# Mutating a nanobody against GreA

The target is transcription elongation factor GreA from Bacillus licheniformis.

Target sequence: MAQEKVFPMTETGKKKLEEELEYLKTVKRKEVVERIKVARSFGDLSENSEYDSAKEEQAFVEGRITTLDNMIRNAKIIEDDGANSDIVSLGKTVTFTELPDGEEESYTIVGSAEADPFEGKISNDSPIAKSLLGKQVGDEVTVQTPGGEMLVKIVKIS

Starting nanobody, numbered sequentially along its chain: QVQLVESGGGLVQPGGSLRLSCAASGFTIRSYSMTWVRQAPGKGPEWIATILPFDLTAYADSTKGRFTISRDNAKNTLYLQMTSLKPEDTALYYCARGSKSSRTRDDVEYRGPGTQVTVSS

Modelled complex:
């Protein structure tokens, strides 16, 4: 089997995922089951578009439940008790300079679907984000890019 | 003085490939956002792709998956690799440099004269 992926998140972020999971399991799953039952009551139709739509929603809900369960089980909680002691993690804005004399740059680390480099949002799976995740203020980090290695120093995490 | 000079355009059949180059002088491309823009006859400029410091890249939806922006910092040269070319890709392609530390695709301080790409059977 492929190695389990670890999901760094804050305690608040984990609680939000747990709330979504509970909602899906206790509310949405039941709604979809009922929707399927209602659609089948029109069983006179050889093609039942509401049944097909309800089955598609069921697949989405069950898939989301599985994904959330995996993320929660493999969560690595990153304590968020003060900006100055934090490590670089998902949702944080990292300020750094390229050594020896670069200007300050800031990027917010987000999930791939939220990435927008023009807004300063970089994917957590980008080469620069992978190099910065888990680091602290004052760390000198070698960033791996297609253009070569670059050395940066983390100035602030907020 | 800042100069940007594009090359590599030409006539190519649909489905073909081209690699455009943009030779930069008067500044170090590593430190700037660099952008490819195209302009078809009778149309306004269309953003294609940007490469930011640390080789962060972004692409227009119309060319995503077909075009690749890259640069060679040692040669101070920007590239656009184009594949699966279509007649609608016919345009003047030019490179542009934004302000230092700029992250906007609309911030163009300098541009080159462009290189023509024509996709026709």
């Amino acid at each position: 089997m492929a190695q389990e992926k670890v999901f760094p998140m804050t305690e608040t972020g984990k609680k939000k995922l747990e709330e979504e999971l509970e909602y899906l399991k206790t509310v949405k799953r039941k709604e979809v089951v009922e929707r399927i039952k209602v659609a089948r009551s029109f069983g006179d139709l050889s093609e039942n578009s509401e049944y097909d739509s309800a089955k598609e929603e069921q697949a989405f809900v069950e898939g989301r439940i599985t994904t959330l369960d995996n993320m929660i089980r493999n969560a690595k909680i990153i304590e968020d008790d003060g900006a100055n002691s934090d490590i670089v993690s998902l949702g944080k804005t990292v300020t750094f300079t390229e050594l020896p004399d670069g200007e300050e740059e800031s990027y917010t680390i987000v999930g791939s679907a939220e990435a927008d480099p023009f807004e300063g949002k970089i994917s957590n799976d980008s080469p620069i984000a992978k190099s910065l995740l888990g680091k602290q203020v004052g760390d000198e980090v070698t960033v791996q890019t297609p253009g070569g290695e670059m050395l940066v120093k983390i100035v602030k995490i907020s | 003085q800042v100069q940007l000079v594009e090359s590599g355009g030409g006539l190519v059949q649909p489905g073909g490939s081209l690699r455009l180059s943009c030779a930069a002088s008067g500044f170090t491309i590593r430190s700037y956002s660099m952008t490819w823009v195209r302009q078809a006859p009778g149309k306004g400029p269309e953003w294609i792709a940007t490469i930011l410091p640390f080789d962060l890249t972004a692409y227009a939806d119309s060319t995503k998956g077909r075009f690749t922006i890259s640069r060679d910092n040692a040669k101070n040269t920007l590239y656009l690799q184009m594949t699966s070319l279509k007649p609608e890709d016919t345009a003047l392609y030019y490179c542009a440099r934004g302000s230092k530390s700029s992250r906007t695709r609309d911030d163009v301080e300098y541009r080159g004269p462009g290189t023509q790409v024509t996709v026709s059977s």

All structures and effects on binding here are a computational model's best guesses, not measurements.

## CDR2 and the target's strands

The first design mutates binder Phe54 to Trp, Leu56 to Ile and Arg105 to Pro. In the starting template, Phe54 rests against target Phe96, Ile128, Met150 and Val152, Leu56 against target Tyr107 and Ile122, and Arg105 against target Phe118. So mutated, the binder is predicted to bind about as strongly, and the template stays.

Trp54 additionally reaches target Glu98, Tyr107 and Val143 and hydrogen-bonds to target Glu105. Ile56 adds target Pro117 and Ile128. Pro105 leaves the target, and binder Arg103 trades several contacts for a salt bridge to target Asp116, so gains and losses may cancel.

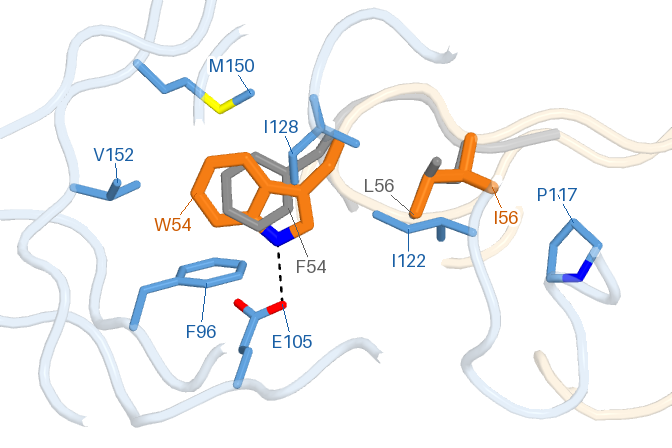
Phe54 to Trp and Leu56 to Ile near target Phe96, Glu105 and Ile122, with old side chains gray, new ones orange and target residues blue. Only one of the repeated predictions is pictured each time, with dashes for its possible hydrogen bonds; some don't hold up in repeat predictions, and the text doesn't count them.

The next design mutates binder Leu56, which touches target Tyr107 and Ile122, to Phe, and binder Arg105, which touches target Phe118, to Leu. Given these mutations, the binder is expected to bind worse, and both are dropped.

Phe56 meets target Pro117 and Ile122 but loses Tyr107. Leu105 still touches target Phe118, while binder Trp47 and Thr50 no longer do. A rigid ring at 56 may displace the binder, though neither mutation is tested alone.

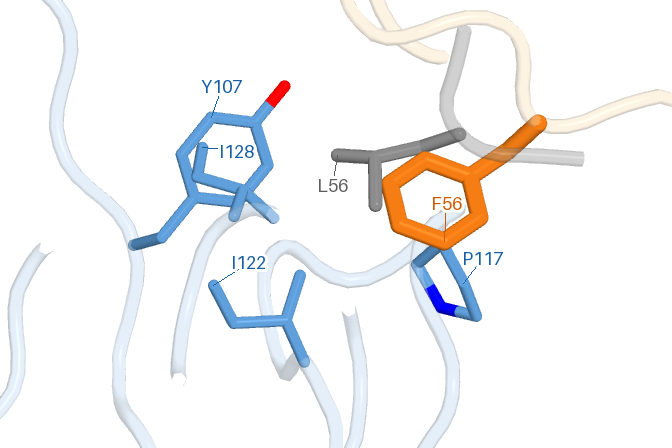
Leu56 to Phe among target Tyr107, Pro117, Ile122 and Ile128.

Binder Phe54 to Trp, in the hydrophobic patch around target Phe96, is now paired with Thr104 to Asp, at a residue that only grazes target Phe118. Swapping these in leaves a slightly stronger predicted binder, which becomes the template.

Trp54 again spreads across the patch and hydrogen-bonds to target Glu105. Asp104 has no lasting contact, and binder Asp61 picks up target Phe60. The indole's larger surface and NH donor plausibly help, but its effect is not separated from that of Asp104.

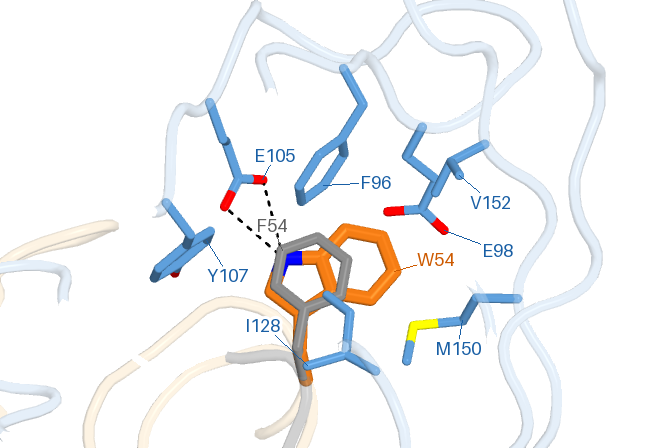
Phe54 to Trp near target Phe96, Glu105 and Tyr107, with the old binder laid onto the new pose.

Binder Thr57, which brushes target Pro117, is mutated alone. Thr57 to Leu: a slightly better binder in the prediction, and the new template. Leu57 touches Pro117 just as lightly, so the contacts do not explain the gain.

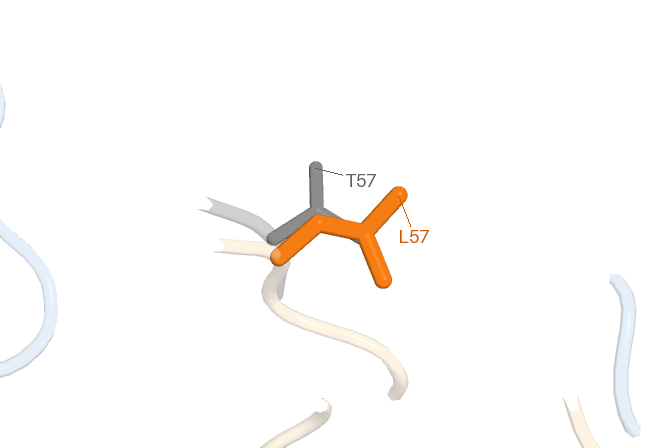
Thr57 to Leu, with no target residue close enough to draw.

## CDR2 and its neighboring loops

Binder Arg30 to Gly comes with Trp54 to Phe. Arg30 forms a salt bridge with target Glu98 and leans on target Met150, while Trp54 covers the hydrophobic patch. With these mutations, the binder is predicted to bind less strongly, and the template is kept.

Gly30 holds no contact, and Phe54 reaches only target Phe96, Ile128, Thr145 and Met150. Reduced packing and the lost polar bonds to both target glutamates probably share the cost.

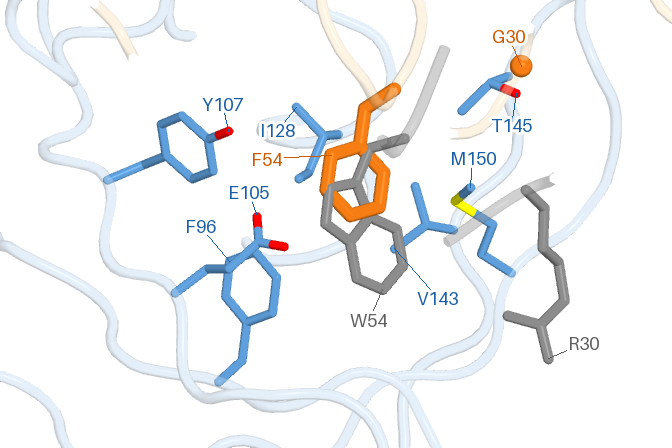
Trp54 to Phe and Arg30 to Gly near target Phe96, Glu105 and Met150.

Another design mutates binder Thr50 to Tyr, Pro53 to Ser and Asp55 to His. Thr50 sits against target Phe118 and Pro53 grazes target Tyr107. Asp55 lies on target Pro146 and hydrogen-bonds to target Thr145 and the Gly147 backbone. Given this set, the binder is expected to bind far worse, and it is discarded.

The model cannot place this binder reliably, so its contacts are unknown. Tyrosine may crowd Phe118, or losing proline may loosen CDR2.

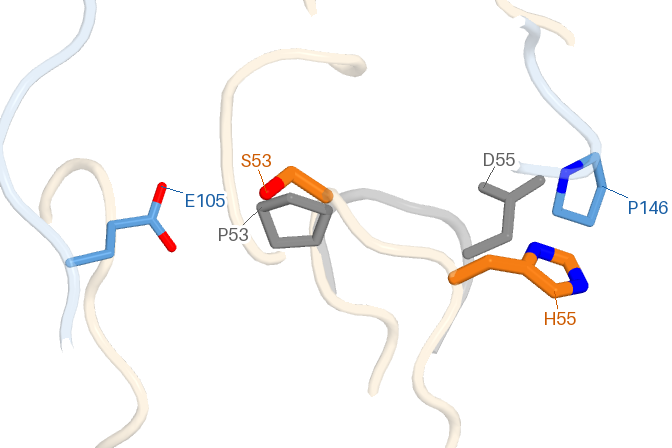
Asp55 to His and Pro53 to Ser with target Glu105 and Pro146, the old binder laid onto the new pose.

In CDR3, binder Asp104 goes to Ser and Val108 to Leu. Neither original residue touches the target consistently. Swapping these in leaves a binder modelled as about equally good, so the template stands.

Ser104 skims target Phe118, and Leu108 stays out of contact. Elsewhere, binder Trp54 exchanges target Phe96 for Thr145, binder Leu52 leaves target Pro117, and binder Arg30 loses its salt bridge, suggesting that this bridge is not essential.

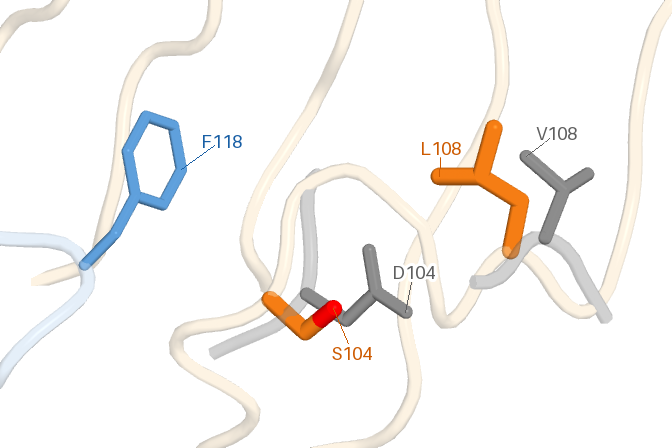
Asp104 to Ser and Val108 to Leu, with target Phe118.

Binder Trp54, on the hydrophobic patch, and Asp55, bonded to the target's Thr145 loop, change together. Trp54 to Phe with Asp55 to Gln: a far worse predicted binder, not carried forward.

No dependable binding geometry emerges. Earlier designs dock with Phe54, so the longer glutamine, or its pairing with the smaller ring, may be responsible.

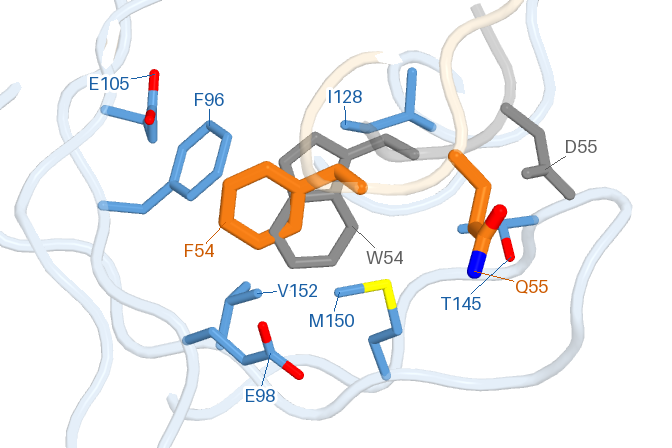
Trp54 to Phe and Asp55 to Gln near target Phe96, Glu105 and Thr145.

Next come binder Trp54 to Lys, in the same patch, and Leu56 to Ile, at a residue touching target Tyr107, Pro117 and Ile122. Mutated this way, the binder is predicted to bind less strongly, and the template is unchanged.

Lys54 forms a salt bridge with target Glu105 but otherwise touches only target Phe96 and Met150. Ile56 keeps leucine's partners. The likely lesson is that a charge pair cannot replace a broad ring on this largely nonpolar surface.

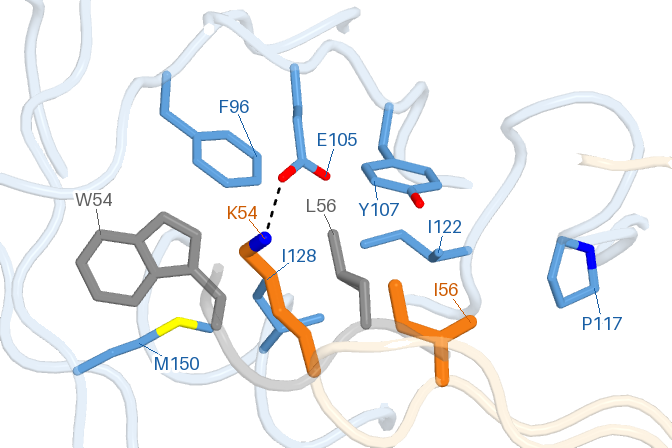
Trp54 to Lys and Leu56 to Ile near target Phe96, Glu105, Tyr107 and Ile122.

## The target's Phe118 and Thr145 loops

This design mutates binder Leu52 to Thr, Leu56 to Met and Ala58 to Glu. Leu52 contacts target Pro117 and Phe118, Leu56 contacts target Tyr107, Pro117 and Ile122, and Ala58 contacts target Phe118. Given these mutations, the binder is expected to bind far worse, and none is kept.

The model finds no convincing placement. A smaller polar residue and a new charge beside Phe118 could both spoil nonpolar packing.

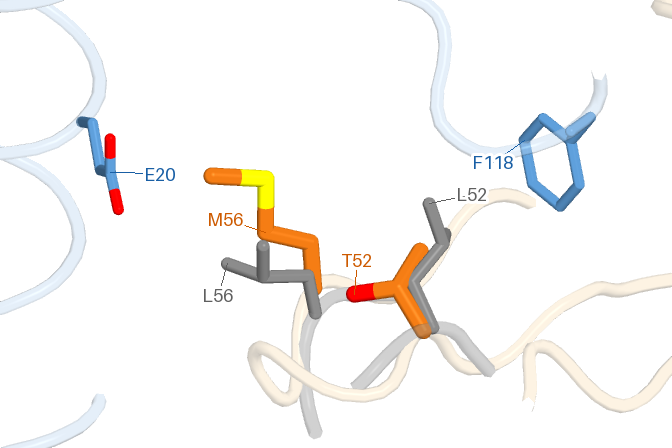
Leu56 to Met and Leu52 to Thr with target Glu20 and Phe118, the old binder laid onto the new pose.

Binder Arg30, partner of target Glu98 and Met150, goes to Trp, and binder Leu56, among target Tyr107, Pro117 and Ile122, goes to Asn. Swapping these in leaves a far weaker predicted binder, and the template stays.

The docking is too uncertain to give contacts. Burying a polar amide at 56 is probably costly, though the bulky Trp30 may contribute.

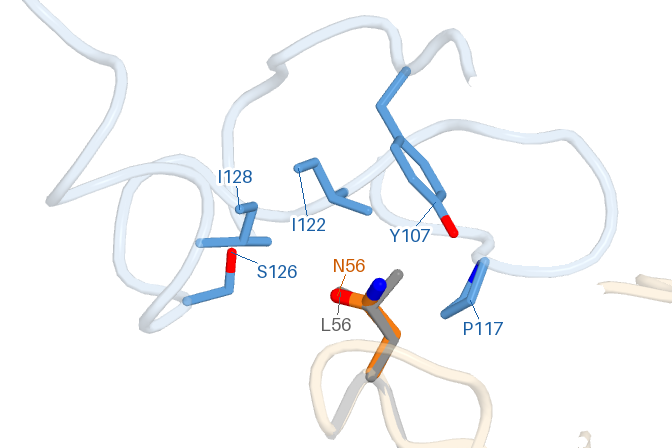
Leu56 to Asn near target Tyr107, Pro117 and Ile122, with the old binder laid onto the new pose.

Binder Asp55 hydrogen-bonds to the target's Thr145 loop, and binder Ala58 touches target Phe118. Asp55 to Trp with Ala58 to Val: a slightly better computed binder, adopted as the template.

Trp55 lies along target Thr145, Pro146 and Gly147 without the hydrogen bonds, and Val58 reaches target Pro117 as well as Phe118. Added nonpolar contact at either site could account for the gain.

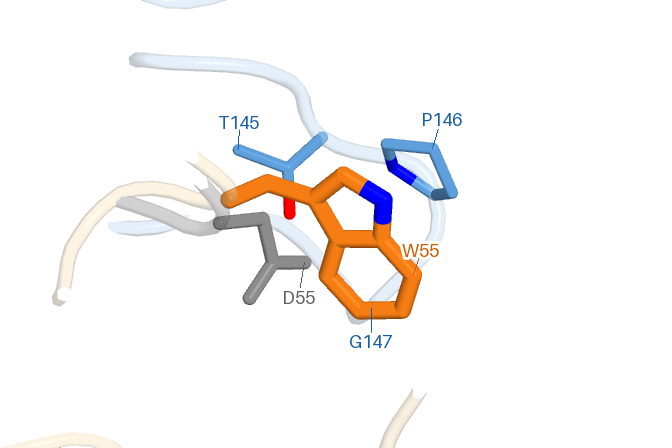
Asp55 to Trp beside target Thr145, Pro146 and Gly147.

Binder Trp55, lying along that Thr145 loop, is then mutated back to Asp. With this mutation, the binder is predicted to bind about as strongly, and the template retains Trp55.

Asp55 recovers its hydrogen bonds, and binder Asn73 now touches target Gly147. Polar bonding and ring packing seem interchangeable here, which points to Val58 as the likelier source of the preceding small gain.

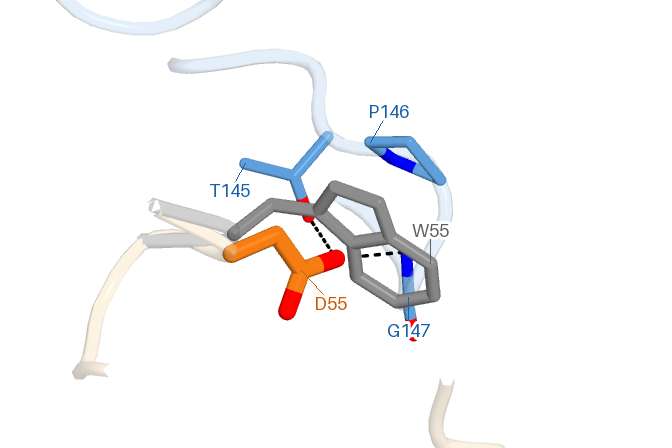
Trp55 to Asp beside target Thr145, Pro146 and Gly147.

## CDR1 and CDR3 at the rim

The next design mutates binder Ser31 to Lys, Ser33 to Leu and Arg105 to Pro. Neither serine has a regular partner, while Arg105 rests on target Phe118. Given these mutations, the binder is expected to bind better, and it becomes the template.

Binder Leu33 and Ser101 now meet target Phe118, whereas Lys31 and Pro105 hold no contact. Binder Arg103 leaves target Ser106, Tyr107 and Gly120 for a salt bridge with target Asp116. New packing around Phe118 may help, but no mutation is isolated.

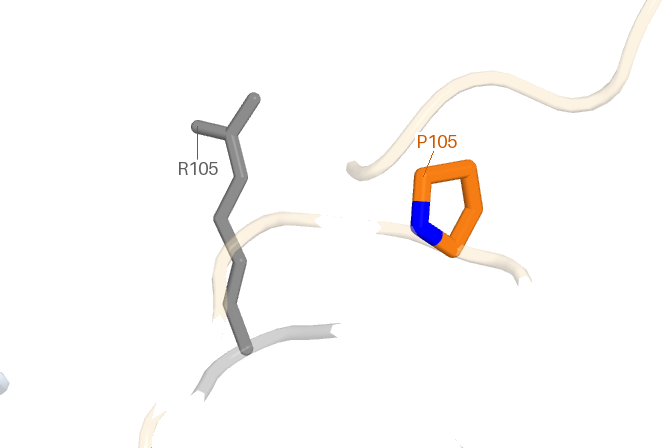
Arg105 to Pro, with the old binder laid onto the new pose and no target residue close enough to draw.

Binder Ile29 goes to Leu, Ser101 to Gly and Asp106 to Leu. Of these, only Ser101 has a regular partner, target Phe118. Swapping them in leaves a stronger predicted binder, which takes over as the template.

None of the new residues touches the target consistently. Binder Arg103 gives up target Asp116 and returns to Tyr107, Gly120 and its hydrogen bond with the target's Ser106 backbone. The benefit may be indirect, through loop shape.

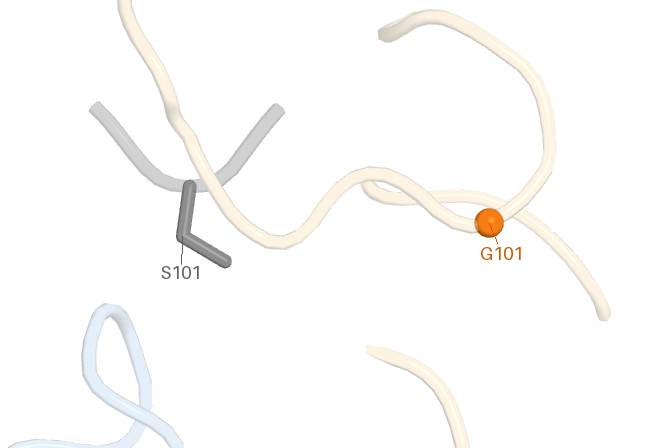
Ser101 to Gly, with the old binder laid onto the new pose and no target residue close enough to draw.

## The whole interface

This template is the best design overall. It is predicted to bind far better than the start, with moderate confidence in its modelled interface.

Final sequence: QVQLVESGGGLVQPGGSLRLSCAASGFTLRKYLMTWVRQAPGKGPEWIATILPWWLLVYADSTKGRFTISRDNAKNTLYLQMTSLKPEDTALYYCARGSKGSRDPLDVEYRGPGTQVTVSS

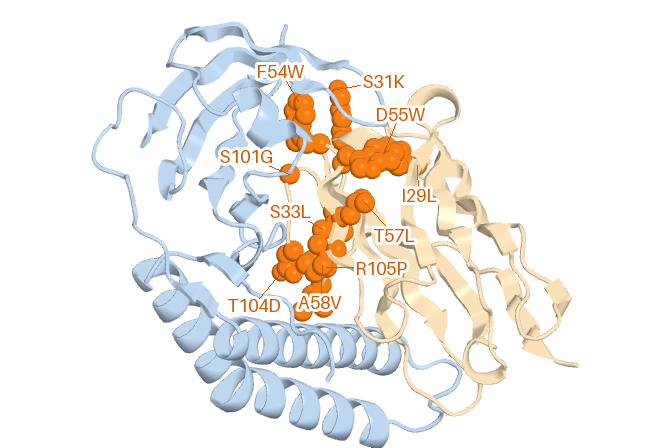
The final complex, with the target pale blue, the binder pale orange and side chains that differ from the start as orange spheres.

The predictions favor an interface centered on CDR2. Binder position 54 suits tryptophan, which covers the target's patch around Phe96, Ile128 and Met150 while hydrogen-bonding to Glu105. Binder position 56 suits a branched aliphatic residue, leucine or perhaps isoleucine, against target Tyr107, Pro117 and Ile122. Target Phe118 favors largely nonpolar neighbors, supplied by binder Trp47, Thr50, Leu52, Val58 and, in the final model, Pro105. Binder position 55 accepts Asp or Trp.

At the rim, binder Arg30 and Lys100 pair with target Glu98 and Glu103, and binder Arg103 bonds to the target's backbone. Positions with little direct contact are also worth varying, as binder Leu57 shows.

The predictions argue against Lys or a return to Phe at binder position 54, Phe, Met or Asn at 56, His or Gln at 55, and Tyr50, Thr52 or Glu58 beside target Phe118. Each of these appears only alongside other mutations, so the individual warnings remain inferences.